Client: Which surface of the target does this antibody Fv cover? The target is a lumazine-binding domain-containing protein from a Gammaproteobacteria bacterium.

Target sequence: MSEIVGLIREVVITGDTKEILVEINKDFAESLVENMEVSINGHVAAIRDINENRFKTDLTAIMLQSEELDSLIYGSEVSINL

Starting design: VH: QVQLQESGPGLVKPSETLSLTCTVSGGSIDTDNVYWGWIRQPPGKGLEWIGSIFELAFIKYNPSLKSRVTISVDTSKNQFSLKMNSMTAADTAVYYCAREDAEIDEETGYVLFYFLDYWGQGTLVTVSS VL: QSALTQPPSVSGAPGQRVAISCTGSSAKVLAGKVVHWYQQLPRTAPKLLIYGGNKRPSGVPDRFSGSQSGTSASLVITGLQPEDEADYFCQSTGNTFLELVFGTGTKVTVL

In silico complex, binder last:
Amino acid sequence: MSEIVGLIREVVITGDTKEILVEINKDFAESLVENMEVSINGHVAAIRDINENRFKTDLTAIMLQSEELDSLIYGSEVSINL
Amino acid sequence: QVQLQESGPGLVKPSETLSLTCTVSGGSIDTDNVYWGWIRQPPGKGLEWIGSIFELAFIKYNPSLKSRVTISVDTSKNQFSLKMNSMTAADTAVYYCAREDAEIDEETGYVLFYFLDYWGQGTLVTVSS
Amino acid sequence: QSALTQPPSVSGAPGQRVAISCTGSSAKVLAGKVVHWYQQLPRTAPKLLIYGGNKRPSGVPDRFSGSQSGTSASLVITGLQPEDEADYFCQSTGNTFLELVFGTGTKVTVL
């Protein structure tokens, strides 16, 4: 089971869902695809965007969407499992 | 009070690259919880979002334009810039820079939404030989 | 191609009420999302008019109001004045908050 460690940069509330922007090491992006189902801190989420950070070459950002995430806050480290 | 001003050429030849700069004054481009964005408007038509940059790092683009757009930042000049490759007549428009600000839920710290609170005056870019 | 549709134009005499709708192409386009409104006076940049569905920034008169219900949003101008003649755009988000989507625009004419 692959584990990716990332850093939460934003949590945006949209209706019943949360959209979470997570900063990860760019090397992990190769194993990810849009709409892939993953686990974030043990909760179901889906990757909605894999965004290259053109300003920082060693990091990238992914955007996750989930209805189940209650305690994710800016600056928290998270575990994403494929 | 934050002000934004676009600068760049008003005329671009077909197939060439547009390069525009937005200068921010009355505030810092290095502001937490804001996006700095580009929007365009063809003459007599509606508004189209091009892309935005967050915290000098994360960049979001309109998917329909993403392959030919680059946004960058120069913090020493308090500026952000747009480059758009392969310009055609369809790209003739007024180009605006703008700021997206956040409404934050004080209890949770979550963002409730973003909105475009400050706009530049716009610069017309014509694509013509 | 915009996912948010507005009537191309509305008109009213001074003092009248006009309303501008903003509707998604399907029930899912606006559900759970907030709508913002921008006023664009002739030959000027857009200016924030209503945000968060119904909030007015400082300096916007209370004759402008916004409301939202499920899949639709509305901007209402009461006591219409000649200086209200402008284009009005709604704006929300796409599939994620990362994508901004503008409505098709409405021209308000004061008769």

Consultant: It covers the target's strand around E10 to T14, nearby strand residues such as E19, L21, D49 and M63, and loops bearing G15, N51 and L72. All structures and binding effects here are computed, not measured. Numbering is sequential along each chain, and residues without a heavy-chain or light-chain label belong to the target.

Client: What does heavy-chain Y110F + light-chain K33Y + light-chain F97W do?

Consultant: Predicted affinity decreases. In CDR-H3, heavy-chain F110 still lies against V11, I13 and K18, but loses L72, whose backbone the tyrosine hydroxyl bonded. Light-chain Y33 keeps the T14 contact, while light-chain W97 loses M63. Either loss could contribute.

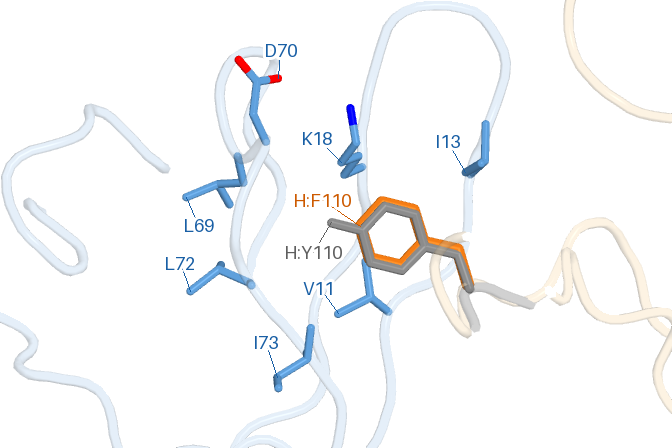
Heavy-chain Y110F near V11, I13, K18 and L72, with the old side chain gray, the new one orange and target residues blue. Each close-up shows one of several predicted models, with close polar atoms joined by dashes; only those that persist from model to model count as bonds in the text.

Client: And heavy-chain F58L + heavy-chain L112T + light-chain G32S + light-chain L98R?

Consultant: Predicted binding is weaker. In CDR-H2, the smaller heavy-chain L58 keeps L21 but gives up N51 and A61. Light-chain S32 loses glycine's backbone hydrogen bond with G15, and heavy-chain position 112 remains peripheral. A salt bridge from light-chain R98 to D49 apparently cannot compensate.

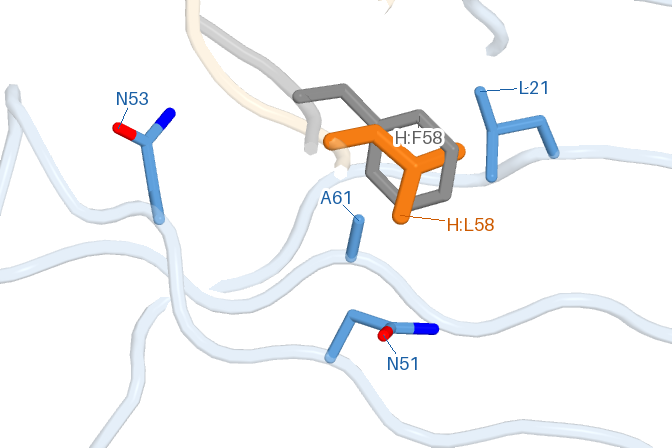
Heavy-chain F58L with L21, N51 and A61.

Client: What about heavy-chain A57I alone?

Consultant: Predicted affinity increases, making this the best design so far. The alanine's backbone hydrogen bond to N53 gives way to isoleucine packing against R9, and neighbouring heavy-chain F58 reaches D49. The larger hydrophobic group probably suits the nonpolar stem of the arginine.

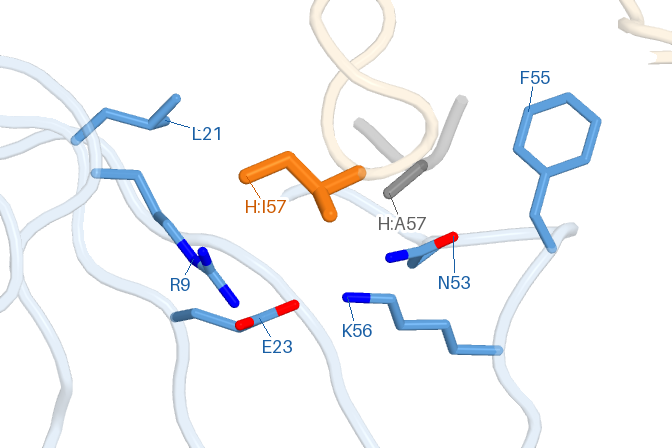
Heavy-chain A57I with R9 and N53.

Client: On that background, heavy-chain N33H + heavy-chain I59T + heavy-chain L112G?

Consultant: Predicted binding is about the same, so none is kept. In CDR-H1, heavy-chain H33 bonds to E10 and meets Y74, where asparagine had no steady partner. Heavy-chain T59 preserves the N51 and F55 contacts, and heavy-chain G112 only grazes the target. Heavy-chain I57 loses R9, so gains and losses may cancel.

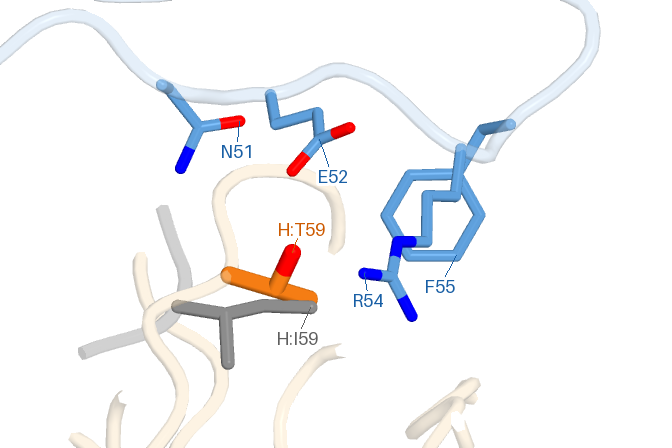
Heavy-chain I59T with N51 and F55.

Client: How does heavy-chain I57L + heavy-chain I59V + heavy-chain Y110F + heavy-chain Y114A fare?

Consultant: Its predicted binding is weaker. Heavy-chain L57 still reaches R9, but heavy-chain V59 loses the backbone bond to N51 and heavy-chain F110 loses L72. Alanine at heavy-chain 114 removes both a hydrogen bond and packing with E10, plausibly leaving a gap.

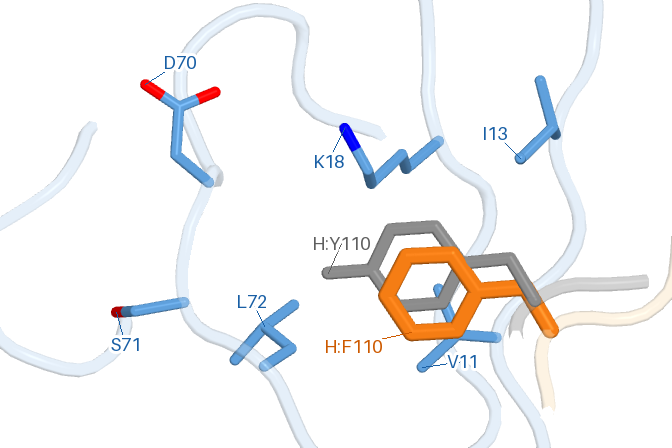
Heavy-chain Y110F with V11, I13, K18 and L72.

Client: And heavy-chain N33H + heavy-chain E55N + light-chain G53S + light-chain F97Y?

Consultant: Predicted affinity increases, and all four carry forward. Heavy-chain H33 again engages E10 and Y74. Heavy-chain N55 merely brushes R9, but removing a negative charge may help near E10. Light-chain Y97 keeps phenylalanine's contacts with V12, E19 and M63, and light-chain S53 has no steady partner. No single replacement can take the credit.

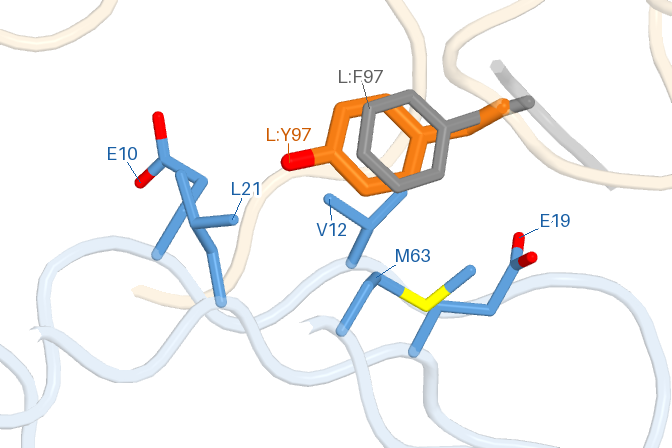
Light-chain F97Y with V12, E19 and M63.

Client: What happens with light-chain G32N?

Consultant: Predicted affinity hardly moves, and glycine stays. This CDR-L1 position trades its backbone bond with G15 for packing against T14 and G15, so that bond seems replaceable.

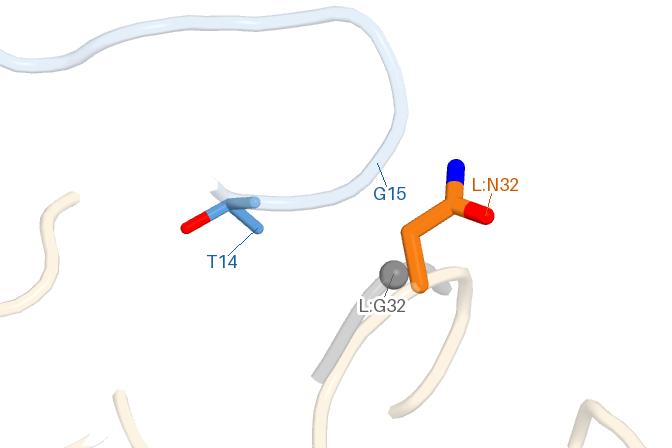
Light-chain G32N with T14 and G15.

Client: Heavy-chain Y61V?

Consultant: Predicted binding is essentially unchanged. The tyrosine only skims N53 and valine makes no steady contact, so there seems little to lose.

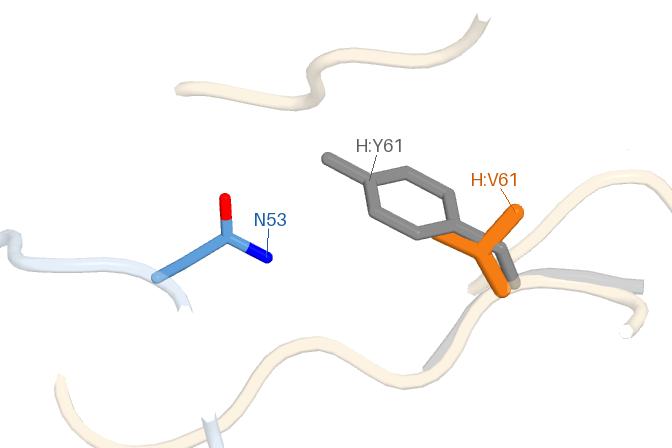
Heavy-chain Y61V with N53.

Client: And heavy-chain Y61F?

Consultant: Again, predicted affinity holds level, and tyrosine stays. The ring still skims N53. A salt bridge from heavy-chain K60 to D49 disappears without evident cost.

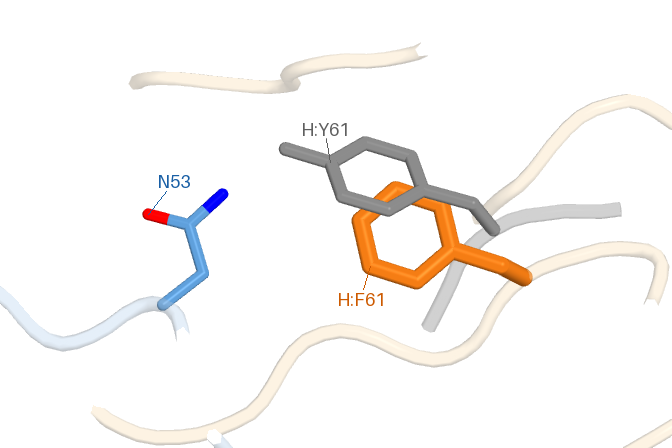
Heavy-chain Y61F with N53.

Client: What of heavy-chain F58H + heavy-chain Y110F + heavy-chain Y114F?

Consultant: Predicted binding is stronger, and this becomes the best design so far. Heavy-chain H58 keeps a ring against L21, N51 and A61 while adding a hydrogen bond to D49. Heavy-chain F110 loses the hydroxyl bond but this time retains L72 and adds Y74, which heavy-chain H33 now bonds. Heavy-chain F114 moves from E10 to the hydrophobic V12. Since heavy-chain Y110F also appears in weaker variants, its effect may depend on the accompanying replacements.

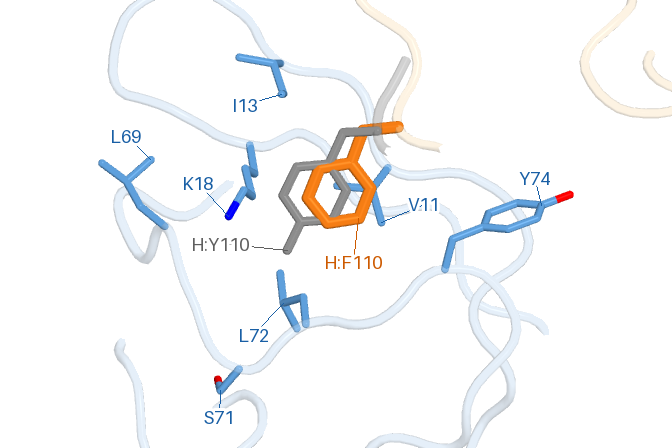
Heavy-chain Y110F with V11, I13, L72 and Y74.

Client: From there, heavy-chain I59L + heavy-chain F110L + heavy-chain V111S + light-chain G32S?

Consultant: Predicted affinity decreases sharply. Heavy-chain L110 keeps V11 and I13 but loses K18, L72 and Y74, suggesting that a ring is needed to span this patch. Heavy-chain S111 retains the backbone pairing with V11 and I13 and adds a bond to E10. Heavy-chain L59 swaps N53 and F55 for R54, and light-chain S32 loses the G15 bond.

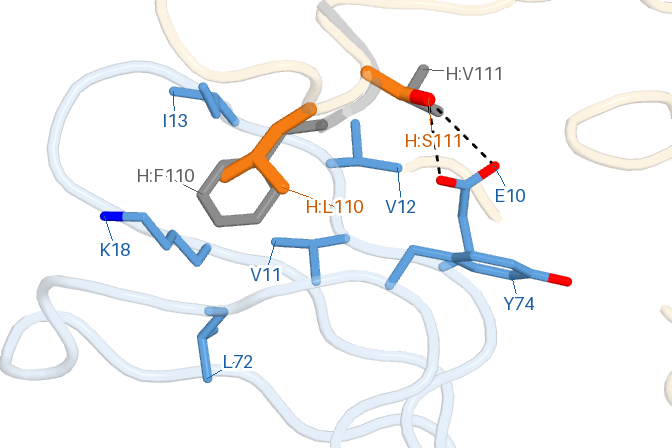
Heavy-chain F110L + heavy-chain V111S with E10, V11, I13, L72 and Y74.

Client: And heavy-chain H58F + heavy-chain V111A + light-chain L98V?

Consultant: This variant has weaker predicted binding. Heavy-chain F58 packs broadly but cannot hydrogen-bond to D49. Heavy-chain A111 keeps the backbone pairing yet loses V12. In CDR-L3, light-chain V98 falls short of R48 and D49 and scarcely meets M63. The shorter side chains probably leave the interface less filled.

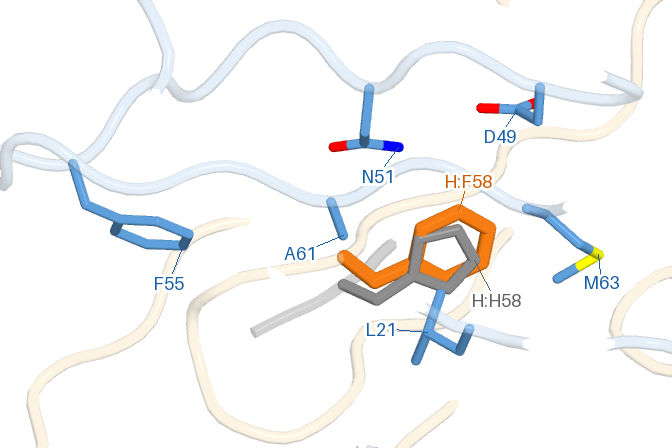
Heavy-chain H58F with L21, D49, N51 and A61.

Client: What about heavy-chain Y35F + heavy-chain L56S + heavy-chain F110Y + light-chain G32R?

Consultant: Predicted binding is much weaker. Heavy-chain S56 nearly lets go of F55, which leucine covered, and heavy-chain F35 loses a faint touch on L21. Heavy-chain Y110 regains the L72 bond but loses Y74. Light-chain R32 exchanges the G15 bond for packing there and a salt bridge to D16. The new polar contacts apparently do not repay the lost packing.

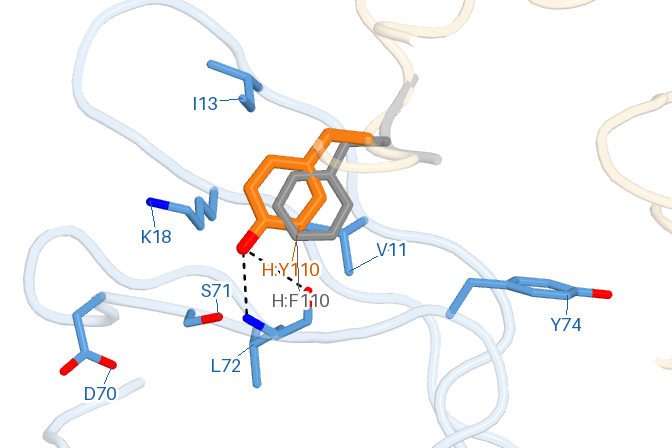
Heavy-chain F110Y with V11, I13, L72 and Y74.

Client: Heavy-chain F54E + heavy-chain T108Y + light-chain G32L?

Consultant: Predicted affinity decreases greatly, and the binder's placement is too uncertain to read new contacts. Heavy-chain F54 rests on E10 and L21 in the best design so far, so glutamate could bring charge repulsion. The other replacements add bulk near Y74 and G15.

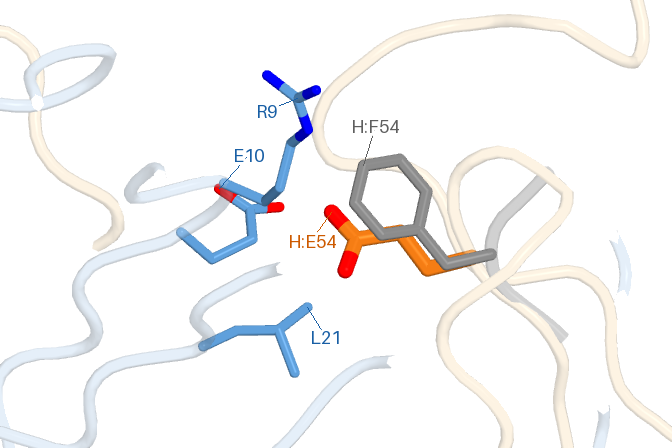
Heavy-chain F54E laid onto the earlier design's pose, with R9, E10 and L21.

Client: How about heavy-chain I57D + heavy-chain G109V + heavy-chain V111L?

Consultant: Predicted binding is far weaker, with no reliable arrangement of the complex. Aspartate removes the hydrophobic group that meets R9, while the larger CDR-H3 residues might disturb the pairing with V11 and I13. Both explanations are tentative.

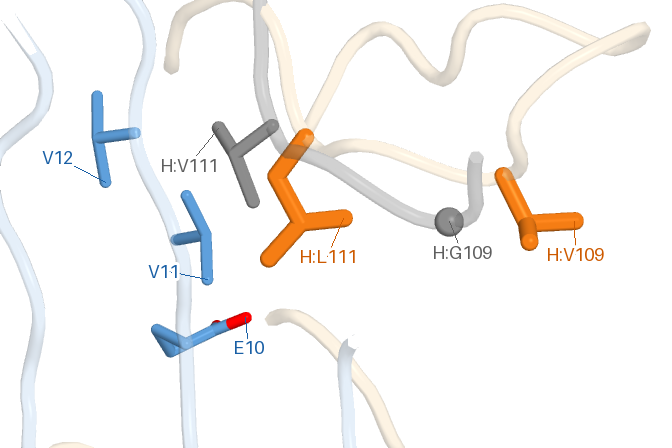
Heavy-chain G109V + heavy-chain V111L laid onto the earlier design's pose, with E10, V11 and V12.

Client: And heavy-chain H33P + heavy-chain F54Y + heavy-chain I57S + light-chain L98E?

Consultant: Predicted affinity decreases steeply, and the binding geometry is again unresolved. Proline cannot make histidine's bonds to E10 and Y74, serine offers R9 little packing, and glutamate would sit near the acidic D49. The effect of the added hydroxyl near E10 and L21 is unclear.

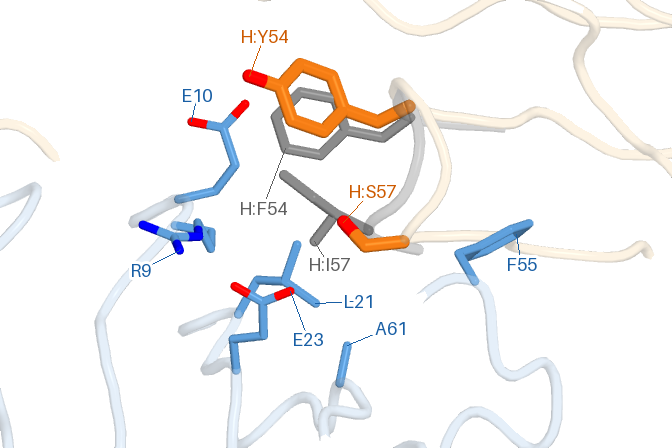
Heavy-chain F54Y + heavy-chain I57S laid onto the earlier design's pose, with R9, E10 and L21.

Client: What does heavy-chain I59V do alone?

Consultant: Predicted binding stays comparable, and isoleucine is retained. Valine keeps the N51 backbone bond and F55 packing, so the N53 contact it loses seems minor.

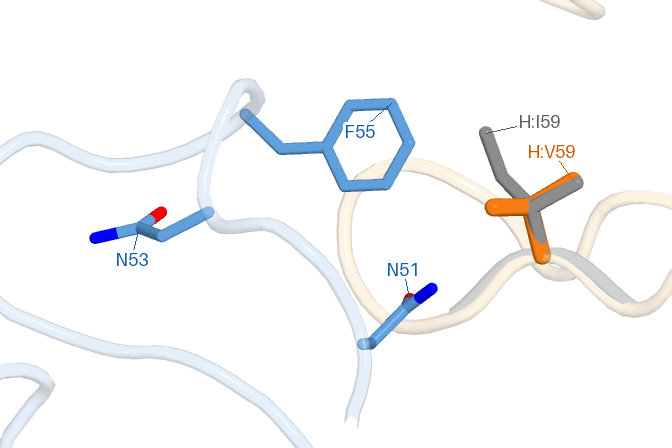
Heavy-chain I59V with N51, N53 and F55.

Client: And heavy-chain H33N + heavy-chain L56V + heavy-chain Y61E?

Consultant: Predicted affinity decreases by a wide margin. Heavy-chain N33 only brushes E10 and Y74, which histidine bonded, and heavy-chain F110 also loses Y74. Heavy-chain V56 still meets F55, while heavy-chain E61 trades a hydrogen bond to N53 for a salt bridge to R54. Loosening around E10 and Y74 is a plausible cause, though not isolated.

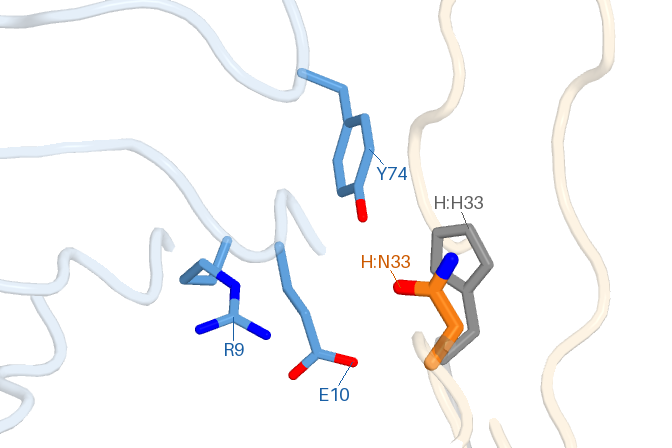
Heavy-chain H33N with R9, E10 and Y74.

Client: Which design is best overall?

Consultant: The one combining heavy-chain N33H + A57I + E55N + F58H + Y110F + Y114F with light-chain G53S + F97Y. Its predicted binding is far stronger than the starting design's, and its interface is modelled with confidence.

Final design: VH: QVQLQESGPGLVKPSETLSLTCTVSGGSIDTDHVYWGWIRQPPGKGLEWIGSIFNLIHIKYNPSLKSRVTISVDTSKNQFSLKMNSMTAADTAVYYCAREDAEIDEETGFVLFFFLDYWGQGTLVTVSS VL: QSALTQPPSVSGAPGQRVAISCTGSSAKVLAGKVVHWYQQLPRTAPKLLIYGSNKRPSGVPDRFSGSQSGTSASLVITGLQPEDEADYFCQSTGNTYLELVFGTGTKVTVL

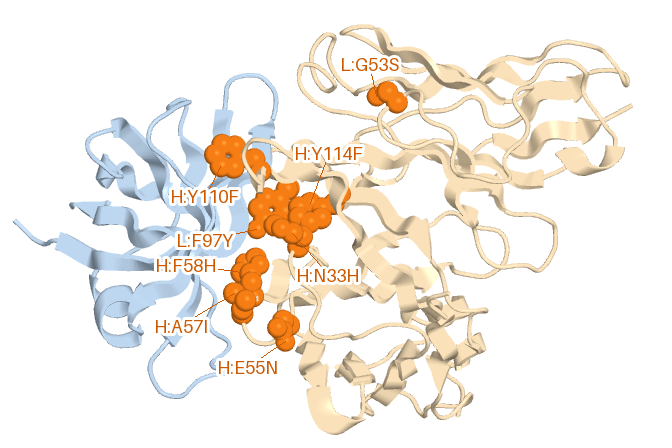
The final complex, with the target pale blue, the binder pale orange and side chains that differ from the start as orange spheres.

Client: So what does this target want from a binder?

Consultant: The predictions favor backbone pairing with V11 and I13 through heavy-chain V111, flanked by aromatic rings: heavy-chain F110 reaching L72 and Y74, and heavy-chain F114 and light-chain Y97 over V12. They favor hydrophobic side chains at heavy-chain 54, 56 and 57, against L21, F55 and R9, and leucine at light-chain 98 against M63. Histidines at heavy-chain 33 and 58 combine packing with hydrogen bonds to E10 and D49. Only heavy-chain A57I improves predicted binding in isolation; the other preferences are inferred from combinations.

Heavy-chain 59 and 61 and light-chain 32 tolerate some replacements. The predictions argue against shrinking the main packing residues, placing acids near E10 or D49, and giving up close packing to gain a salt bridge.